The target is the ATP synthase epsilon chain: MSLTLRVLAPDKSVFDDTVEEVILPSTTGLLGILPGHISMVTAIDIGVLKLRSSNGNWDSIALMGGFAEVESDDVTVLVNAAELGKSIDKATAEKEFEQAKAALNKLEDQAGNSADKLKAKESLNKARARSQAVGE

The starting antibody Fv, with heavy (HC) and light (LC) chains each numbered sequentially: VH: EVQLVQSGAEVKKPGESLKISCKGSGYNFALATLAWVRQMPGKGLEWMGMIFLALDATRYSPSFQGQVTISADKSITTAYLQWSSLKASDTAMYYCARYKGIGLTRLAYWGQGTLVTVSS VL: DIVMTQTPLSSPVTLGQPASISCRSSQSLVAKSGTTALSWLQQRPGQPPRLLIYKASKRDSGVPDRFSGSGAGTDFTLKISRVEAEDVGVYYCMQNFDFTQTFGGGTKVEIK

Computed backbone of the complex, before any changes:
């Protein structure tokens, strides 16, 4: 038995294939989906989706927040942006993560604009997700 | 029950602006994806574009890019189709429609249509 | 854009007899998952469109089982096993494969 997984951003389909298992970075924690799972909709954090293909291999997709729906073994993920982990350059992702950490640390030492801190934290979370997706 | 109720018929002159509306009920509007479809008199259906309300993002058919604006106001569960300057060739029936679920494969719910007539 | 071509343009049918409508896409509508992203819509005279079939062969909620969809790759068929008077109208195929979605030109079903 298998699931259909579609991962959609507003401008493209990032993934559309059959898979055996999906682990979603739900806002309530990691959520494992196998065939026969009940219907549901859940909010998706900035984080990493993991999927297991028919050959037993695991792949990762970095997700930039959104929603997922499970219905009749169809998993649809609608997010602001997504990237396949294997398409991300590891050195670039690690560099961007360190840059995002440094940028946030710099702002936290200042009595500053809370909007700038929130944006920097979001950028850090996105960079972390991309770095984690590569680390397969 | 899912309902899409569109604003009433419009009679306009070339060059005028127009904003027609599609009010939704019976579902979580904030998670919906809505499309606009044109039907010129005696002609077939044309997909104009869509709005992903969950993401506040829009996508247009190339034929309609730059010709119309699709928008929404979540506080009143209403989507809009808007022209800055109407042409006679904009005379048509305009439908709003909603995809069932968050995917794009099941355009299951349709508004009643808004007839727009543009003539001098 | 994916071009959708329907035949025939008009299909006059005797009540109680079958009808068959064809749709061809300019490219395959089959995703890697095996999902076929094709829909069939009905528009009765003076009414908005109504979804009949999605994913090539699945009936939408409340659609009678006399409507069936089939097809592979680029060639698709909507069948009405026994045409009833209420089936008069124009039928459209629609591809949901691309983000820019497109309709076929329509097939008018009428009672002769």
């Amino acid at each position: 038995m298998s699931l259909t997984l579609r991962v959609l951003a507003p401008d493209k389909s990032v993934f559309d294939d059959t898979v055996e298992e999906v682990i979603l970075p739900s806002t309530t924690g990691l959520l494992g989906i196998l065939p026969g799972h009940i219907s549901m909709v859940t909010a998706i954090d900035i984080g990493v989706l993991k999927l297991r293909s028919s050959n037993g291999n695991w792949d990762s997709i970095a997700l930039m927040g959104g929603f997922a729906e499970v219905e009749s073994d169809d998993v649809t993920v609608l997010v602001n942006a997504a990237e396949l982990g294997k398409s991300i350059d590891k050195a670039t992702a690690e560099k961007e993560f360190e840059q995002a950490k440094a940028a946030l640390n710099k702002l936290e030492d200042q009595a500053g604009n809370s909007a700038d801190k929130l944006k920097a934290k979001e950028s850090l979370n996105k960079a972390r997700a991309r770095s984690q997706a590569v680390g397969e | 029950e899912v309902q899409l109720v569109q604003s009433g018929a419009e009679v306009k002159k070339p060059g005028e602006s127009l904003k027609i509306s599609c009010k939704g009920s019976g579902y979580n509007f904030a998670l919906a994806t809505l499309a606009w479809v044109r039907q010129m008199p005696g002609k077939g259906l044309e997909w104009m574009g869509m709005i992903f309300l969950a993401l506040d993002a829009t996508r247009y058919s190339p034929s309609f890019q730059g010709q119309v604006t699709i928008s929404a106001d979540k506080s009143i569960t209403t989507a809009y189709l808007q022209w800055s300057s109407l042409k006679a060739s904009d005379t048509a029936m305009y439908y709003c429609a909603r995809y069932k679920g968050i995917g794009l494969t099941r355009l299951a719910y349709w508004g009643q249509g808004t007839l727009v007539t543009v003539s001098s | 854009d994916i071009v959708m071509t329907q035949t025939p343009l008009s299909s006059p049918v005797t009540l109680g007899q079958p009808a068959s409508i064809s749709c061809r896409s300019s490219q395959s509508l089959v995703a890697k998952s095996g999902t076929t992203a094709l829909s069939w819509l009905q528009q009765r005279p003076g009414q908005p469109p109504r979804l009949l079939i999605y994913k090539a062969s699945k009936r939408d909620s409340g659609v009678p089982d006399r409507f069936s969809g089939s097809g592979a790759g680029t060639d698709f068929t909507l069948k009405i096993s026994r045409v009833e008077a209420e089936d008069v109208g124009v039928y459209y195929c629609m591809q949901n494969f691309d983000f820019t979605q497109t309709f076929g030109g329509g097939t008018k079903v009428e009672i002769k």

None of these binders has been made or tested; all structures and binding effects are computed predictions.

## Mutant 1

Q: HC Ile102 rests against target Ala68, Glu69, Thr76 and Leu78, and its backbone hydrogen-bonds to Glu69. LC Ser33 hydrogen-bonds to target Asp16 and touches Asp17. What is your call on HC I102T + LC S33R: keep, cut or indifferent?

A: Cut; predicted binding is far worse, and the starting design remains our reference. No reliable bound structure emerges. Polar threonine may suit the isoleucine's site poorly, but either change could be responsible.

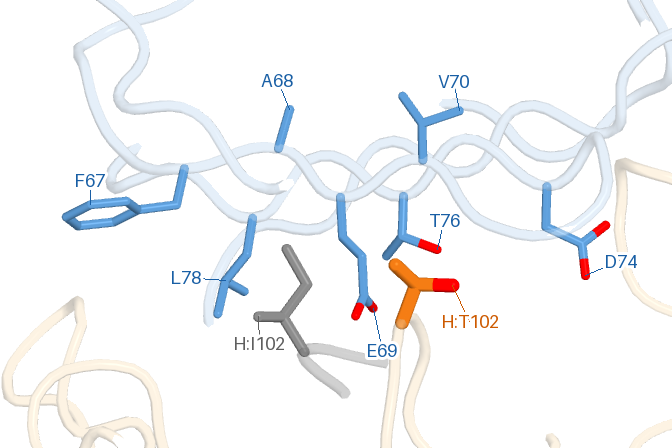
HC I102T overlaid on the reference pose near target Glu69, Thr76 and Leu78, with the old side chain gray, the new one orange and target residues blue. Only one of the repeated predictions is pictured each time, with dashes for its possible hydrogen bonds; the description keeps to bonds found in a majority of the models.

## Mutant 2

Q: HC Gly101 grazes target Glu69, right beside HC Ile102 and its contacts. Say we build HC G101Y + HC I102V into the binder. Gain, loss or no real change?

A: A large predicted loss. HC Tyr101 leans on target Glu69. HC Val102 keeps the backbone hydrogen bond but packs only against target Thr76, and LC Lys32 loses its salt bridge to target Asp17. Valine may be too short to fill the site, though the bulky tyrosine could also disturb the loop.

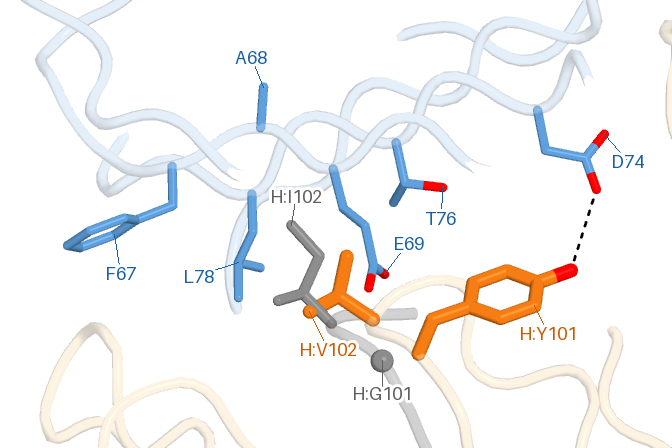
HC G101Y + HC I102V near target Ala68, Glu69, Thr76 and Leu78.

## Mutant 3

Q: HC Arg59 hydrogen-bonds to the backbone of target Asp11, while LC Lys32 forms a salt bridge with target Asp17. Does HC R59E + LC K32A cost us anything?

A: Yes, predicted binding falls sharply, and the complex cannot be modelled with confidence. Removing positive charges and adding a negative one probably suits these aspartate-bearing surfaces badly, although we cannot divide the blame.

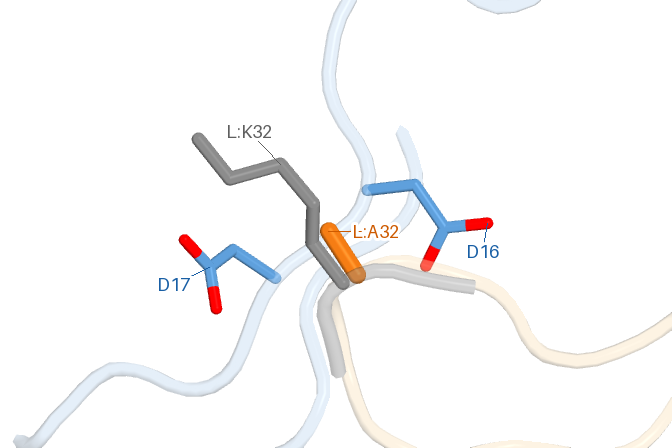
LC K32A beside target Asp16 and Asp17.

## Mutant 4

Q: Return to HC Ile102, seated against target Ala68, Glu69, Thr76 and Leu78. How is binding affected by HC I102R alone?

A: Very negatively, in the prediction, with no dependable placement of the binder. You might expect arginine to pair with target Glu69, but this site seems to call for nonpolar packing, which a long, charged side chain supplies poorly.

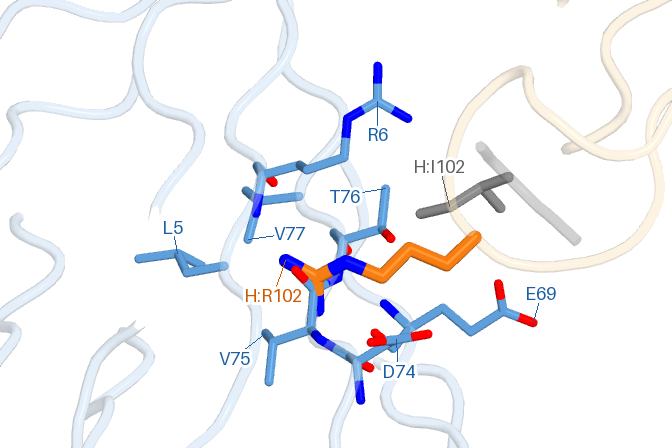
HC I102R overlaid on the reference pose near target Arg6, Glu69, Asp74 and Thr76.

## Mutant 5

Q: Take the same isoleucine, with the same contacts. Does HC I102L gain or lose affinity compared with the reference?

A: It gains predicted affinity and becomes the reference. HC Leu102 keeps the isoleucine's contacts, including the backbone hydrogen bond, and also reaches target Phe67. Leucine has the same size and nonpolar character but branches one carbon farther out, so the benefit probably comes from shape.

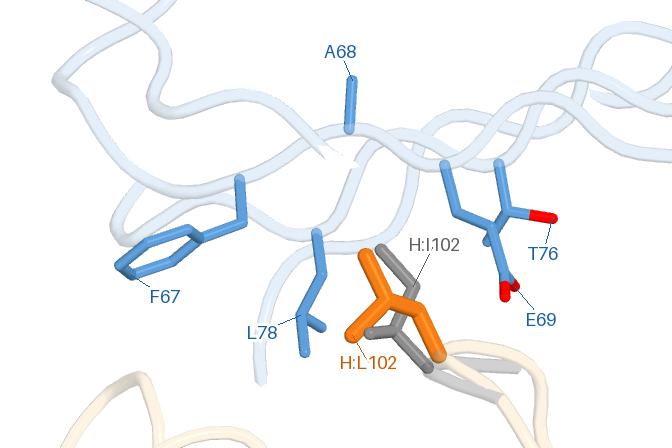
HC I102L among target Phe67, Ala68, Glu69, Thr76 and Leu78.

## Mutant 6

Q: HC Gly101 just brushes target Glu69. LC Ser33 now touches target Thr4 and Asp17 and hydrogen-bonds to Asp16. Your call on HC G101R + LC S33Y: keep, cut or indifferent?

A: Cut; modelled binding is much worse. HC Arg101 lies against target Glu69 and Glu71 without a salt bridge, and LC Tyr33 touches target Asp16 without a hydrogen bond. Losing serine's bond or glycine's backbone freedom could explain the result.

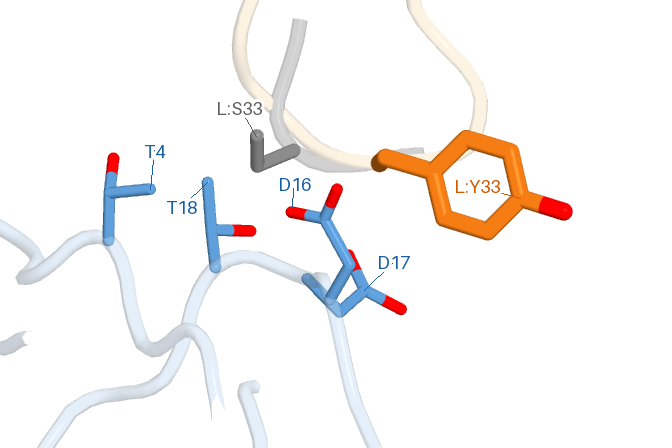
LC S33Y near target Thr4, Asp16, Asp17 and Thr18.

## Mutant 7

Q: HC Leu31 sits against target Phe67, and HC Gly103 scarcely reaches target Thr76. Suppose we introduce HC L31D + HC G103Q. Gain, loss or no real change?

A: A large loss in computed binding. HC Gln103 hydrogen-bonds to target Thr76 and HC Asp31 still meets target Phe67, while LC Phe99 loses touch with target Ser13. Pressing a carboxylate against a nonpolar ring is a likely penalty, though glutamine may also strain its loop.

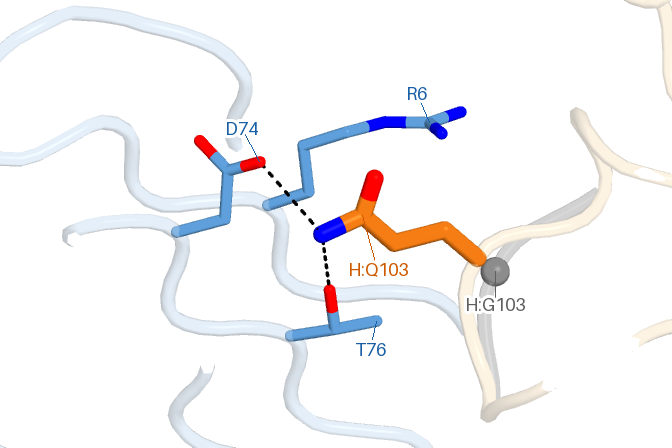
HC G103Q near target Arg6, Asp74 and Thr76.

## Mutant 8

Q: Stay with HC Leu31, on target Phe67, and HC Gly103, near target Thr76. Does HC L31Y + HC G103S cost us any binding?

A: Yes, predicted binding drops. HC Tyr31 contacts target Val41 as well as Phe67, while HC Ser103 only skims target Glu69 and Thr76. These contacts do not explain the loss; touching more of the target need not mean fitting it better.

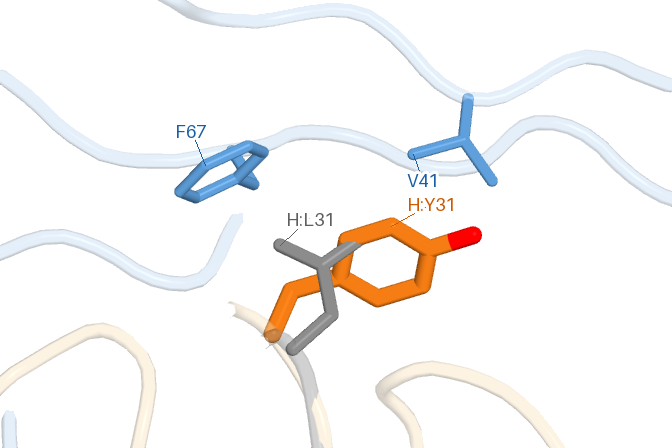
HC L31Y beside target Val41 and Phe67.

## Mutant 9

Q: HC Ala32 has no consistent contact with the target, and LC Ala31 grazes target Asp16. How is binding affected by HC A32S + LC A31S?

A: Hardly at all, as modelled, so the reference stands. HC Ser32 still finds no regular partner. LC Ser31 hydrogen-bonds to target Asp16, but that bond may merely replace one to water.

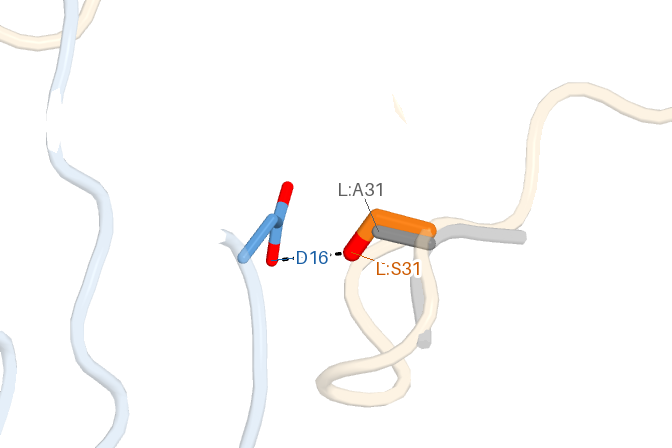
LC A31S beside target Asp16.

## Mutant 10

Q: HC Leu31 contacts target Phe67, while HC Thr33 only just reaches target Leu78. Does HC L31W + HC T33M gain or lose affinity against the reference?

A: It loses a great deal of predicted affinity. HC Trp31 covers target Val41 and Phe67, and HC Met33 meets target Leu78, but LC Phe99 comes away from target Pro10. The added bulk may shift how the binder sits.

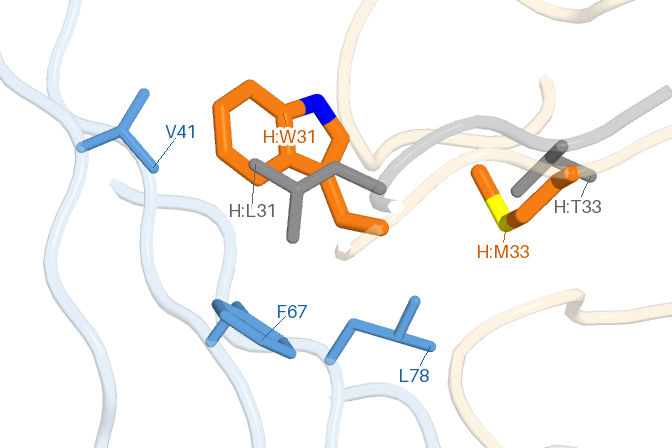
HC L31W + HC T33M near target Val41, Phe67 and Leu78.

## Mutant 11

Q: HC Leu102 nestles against target Phe67, Ala68, Glu69, Thr76 and Leu78, and LC Phe97 brushes target Arg6. Make the call on HC L102K + LC F97N: keep, cut or indifferent?

A: Cut; expected binding is far weaker. HC Lys102 retains the backbone hydrogen bond but gives up target Phe67, Ala68 and Leu78, and LC Asn97 makes no lasting contact. As with arginine, a charge at HC 102 seems unwelcome, though the LC change may contribute.

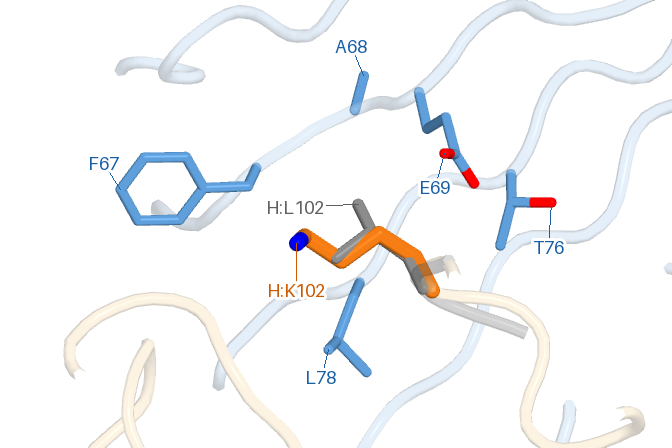
HC L102K among target Phe67, Ala68, Glu69, Thr76 and Leu78.

## Mutant 12

Q: LC Ala37 makes no sustained contact with the target, and LC Asn96 lightly touches target Arg6. Say we put in LC A37Y + LC N96E. Gain, loss or no real change?

A: A predicted gain, and both changes join the reference. LC Tyr37 packs against target Arg6 and Asp16 and hydrogen-bonds to Asp16. That aspartate also gains contact with LC Ala31 and a backbone-to-backbone hydrogen bond with LC Ser33, although HC Leu102 leaves target Thr76. Tyrosine plausibly fills a gap. LC Glu96 only grazes target Arg6, but their opposite charges could help, so neither change gets sole credit.

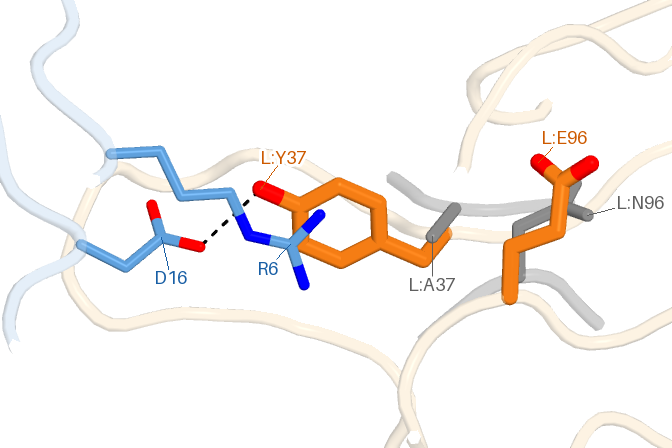
LC A37Y + LC N96E beside target Arg6 and Asp16.

## Mutant 13

Q: HC Phe52 rests on target Pro10 and Leu78. LC Phe99 spreads over target Leu8, Pro10, Asp11, Lys12 and Ser13. Does HC F52M + LC F99L gain or lose affinity?

A: It gains computed affinity and becomes the reference. Both side chains touch less: HC Met52 keeps target Pro10, and LC Leu99 keeps target Asp11 and Lys12. However, HC Arg59 gains hydrogen bonds to the backbone of target Pro10 and Asp11, and LC Lys32 bonds backbone to backbone with target Asp16. Smaller side chains may let these neighbors settle into place.

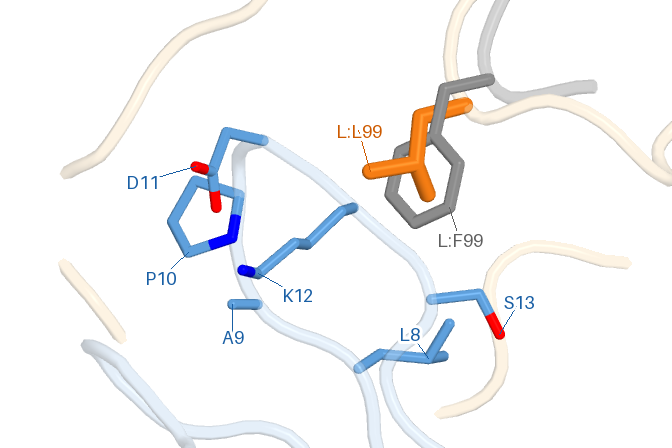
LC F99L along target Leu8 through Ser13.

## Mutant 14

Q: HC Gly103 skims target Thr76, and LC Leu99 lies against target Asp11 and Lys12. What does HC G103A + LC L99S do to binding?

A: Very little, by prediction, and the reference stays. HC Ala103 touches target Thr76, with its backbone bonding to target Arg6, and LC Ser99 hydrogen-bonds to the backbone of target Asp11. Meanwhile, HC Arg59 loses its bonds to target Pro10 and Asp11, and LC Phe97 its backbone bond to target Arg6. Gains and losses appear to cancel.

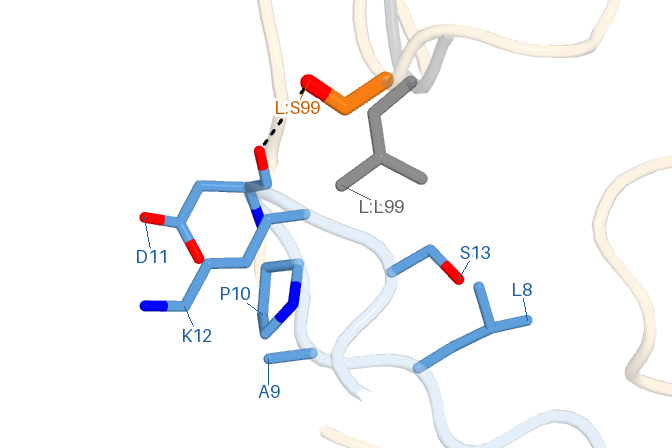
LC L99S along target Leu8 through Ser13.

## Mutant 15

Q: HC Leu55 packs against target Pro10, Leu78, Val79 and Asn80. Does HC L55K gain or lose affinity relative to the reference?

A: It loses predicted affinity heavily. HC Lys55 adds contact with target Gly66 and a hydrogen bond to Asn80, but leaves Pro10, which also loses its bond from HC Arg59. The new bond probably cannot repay the cost of placing a charge on this largely nonpolar patch.

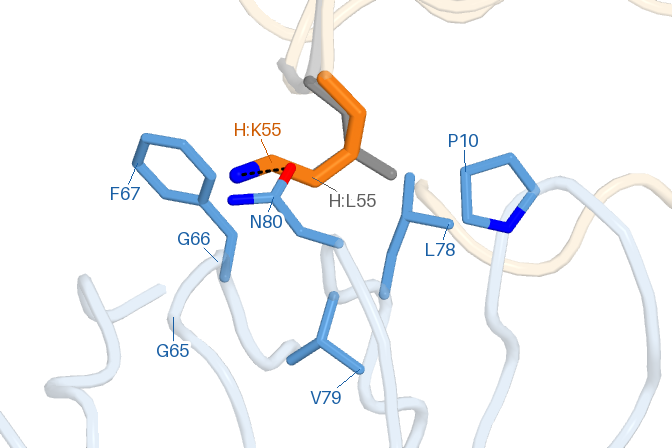
HC L55K near target Pro10, Gly66, Leu78, Val79 and Asn80.

## What this target wants

The best design is mutant 13, predicted to bind far better than the start. It carries HC F52M + HC I102L + LC A37Y + LC N96E + LC F99L.

Its sequence: VH: EVQLVQSGAEVKKPGESLKISCKGSGYNFALATLAWVRQMPGKGLEWMGMIMLALDATRYSPSFQGQVTISADKSITTAYLQWSSLKASDTAMYYCARYKGLGLTRLAYWGQGTLVTVSS VL: DIVMTQTPLSSPVTLGQPASISCRSSQSLVAKSGTTYLSWLQQRPGQPPRLLIYKASKRDSGVPDRFSGSGAGTDFTLKISRVEAEDVGVYYCMQEFDLTQTFGGGTKVEIK

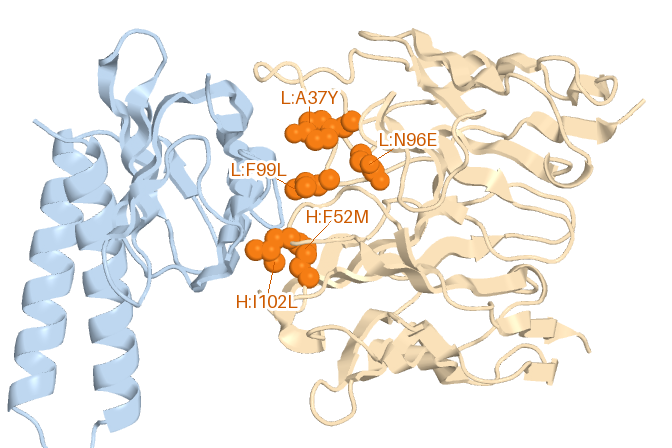
The final complex, with the target pale blue, the binder pale orange and side chains that differ from the start as orange spheres.

The predictions favor medium-sized nonpolar side chains against target Phe67, Leu78 and Pro10. The clearest cases are leucine at HC 102, whose backbone also bonds to target Glu69, and leucine at HC 55. Paired changes suggest keeping HC Leu31 too, and favor HC Met52 with LC Leu99 over phenylalanines.

Around target Arg6, Asp16 and Asp17, they favor polar partners: LC Lys32, LC Ser33, and LC Tyr37 together with LC Glu96. HC Arg59 supplies hydrogen bonds to the target backbone at Pro10 and Asp11.

They argue against positive charge at HC 55 or HC 102. Less certainly, since the changes come in pairs, they disfavor smaller residues at HC 102, bulk in place of HC Gly101, and aspartate or large rings at HC 31. An added hydrogen bond does not by itself ensure better predicted binding.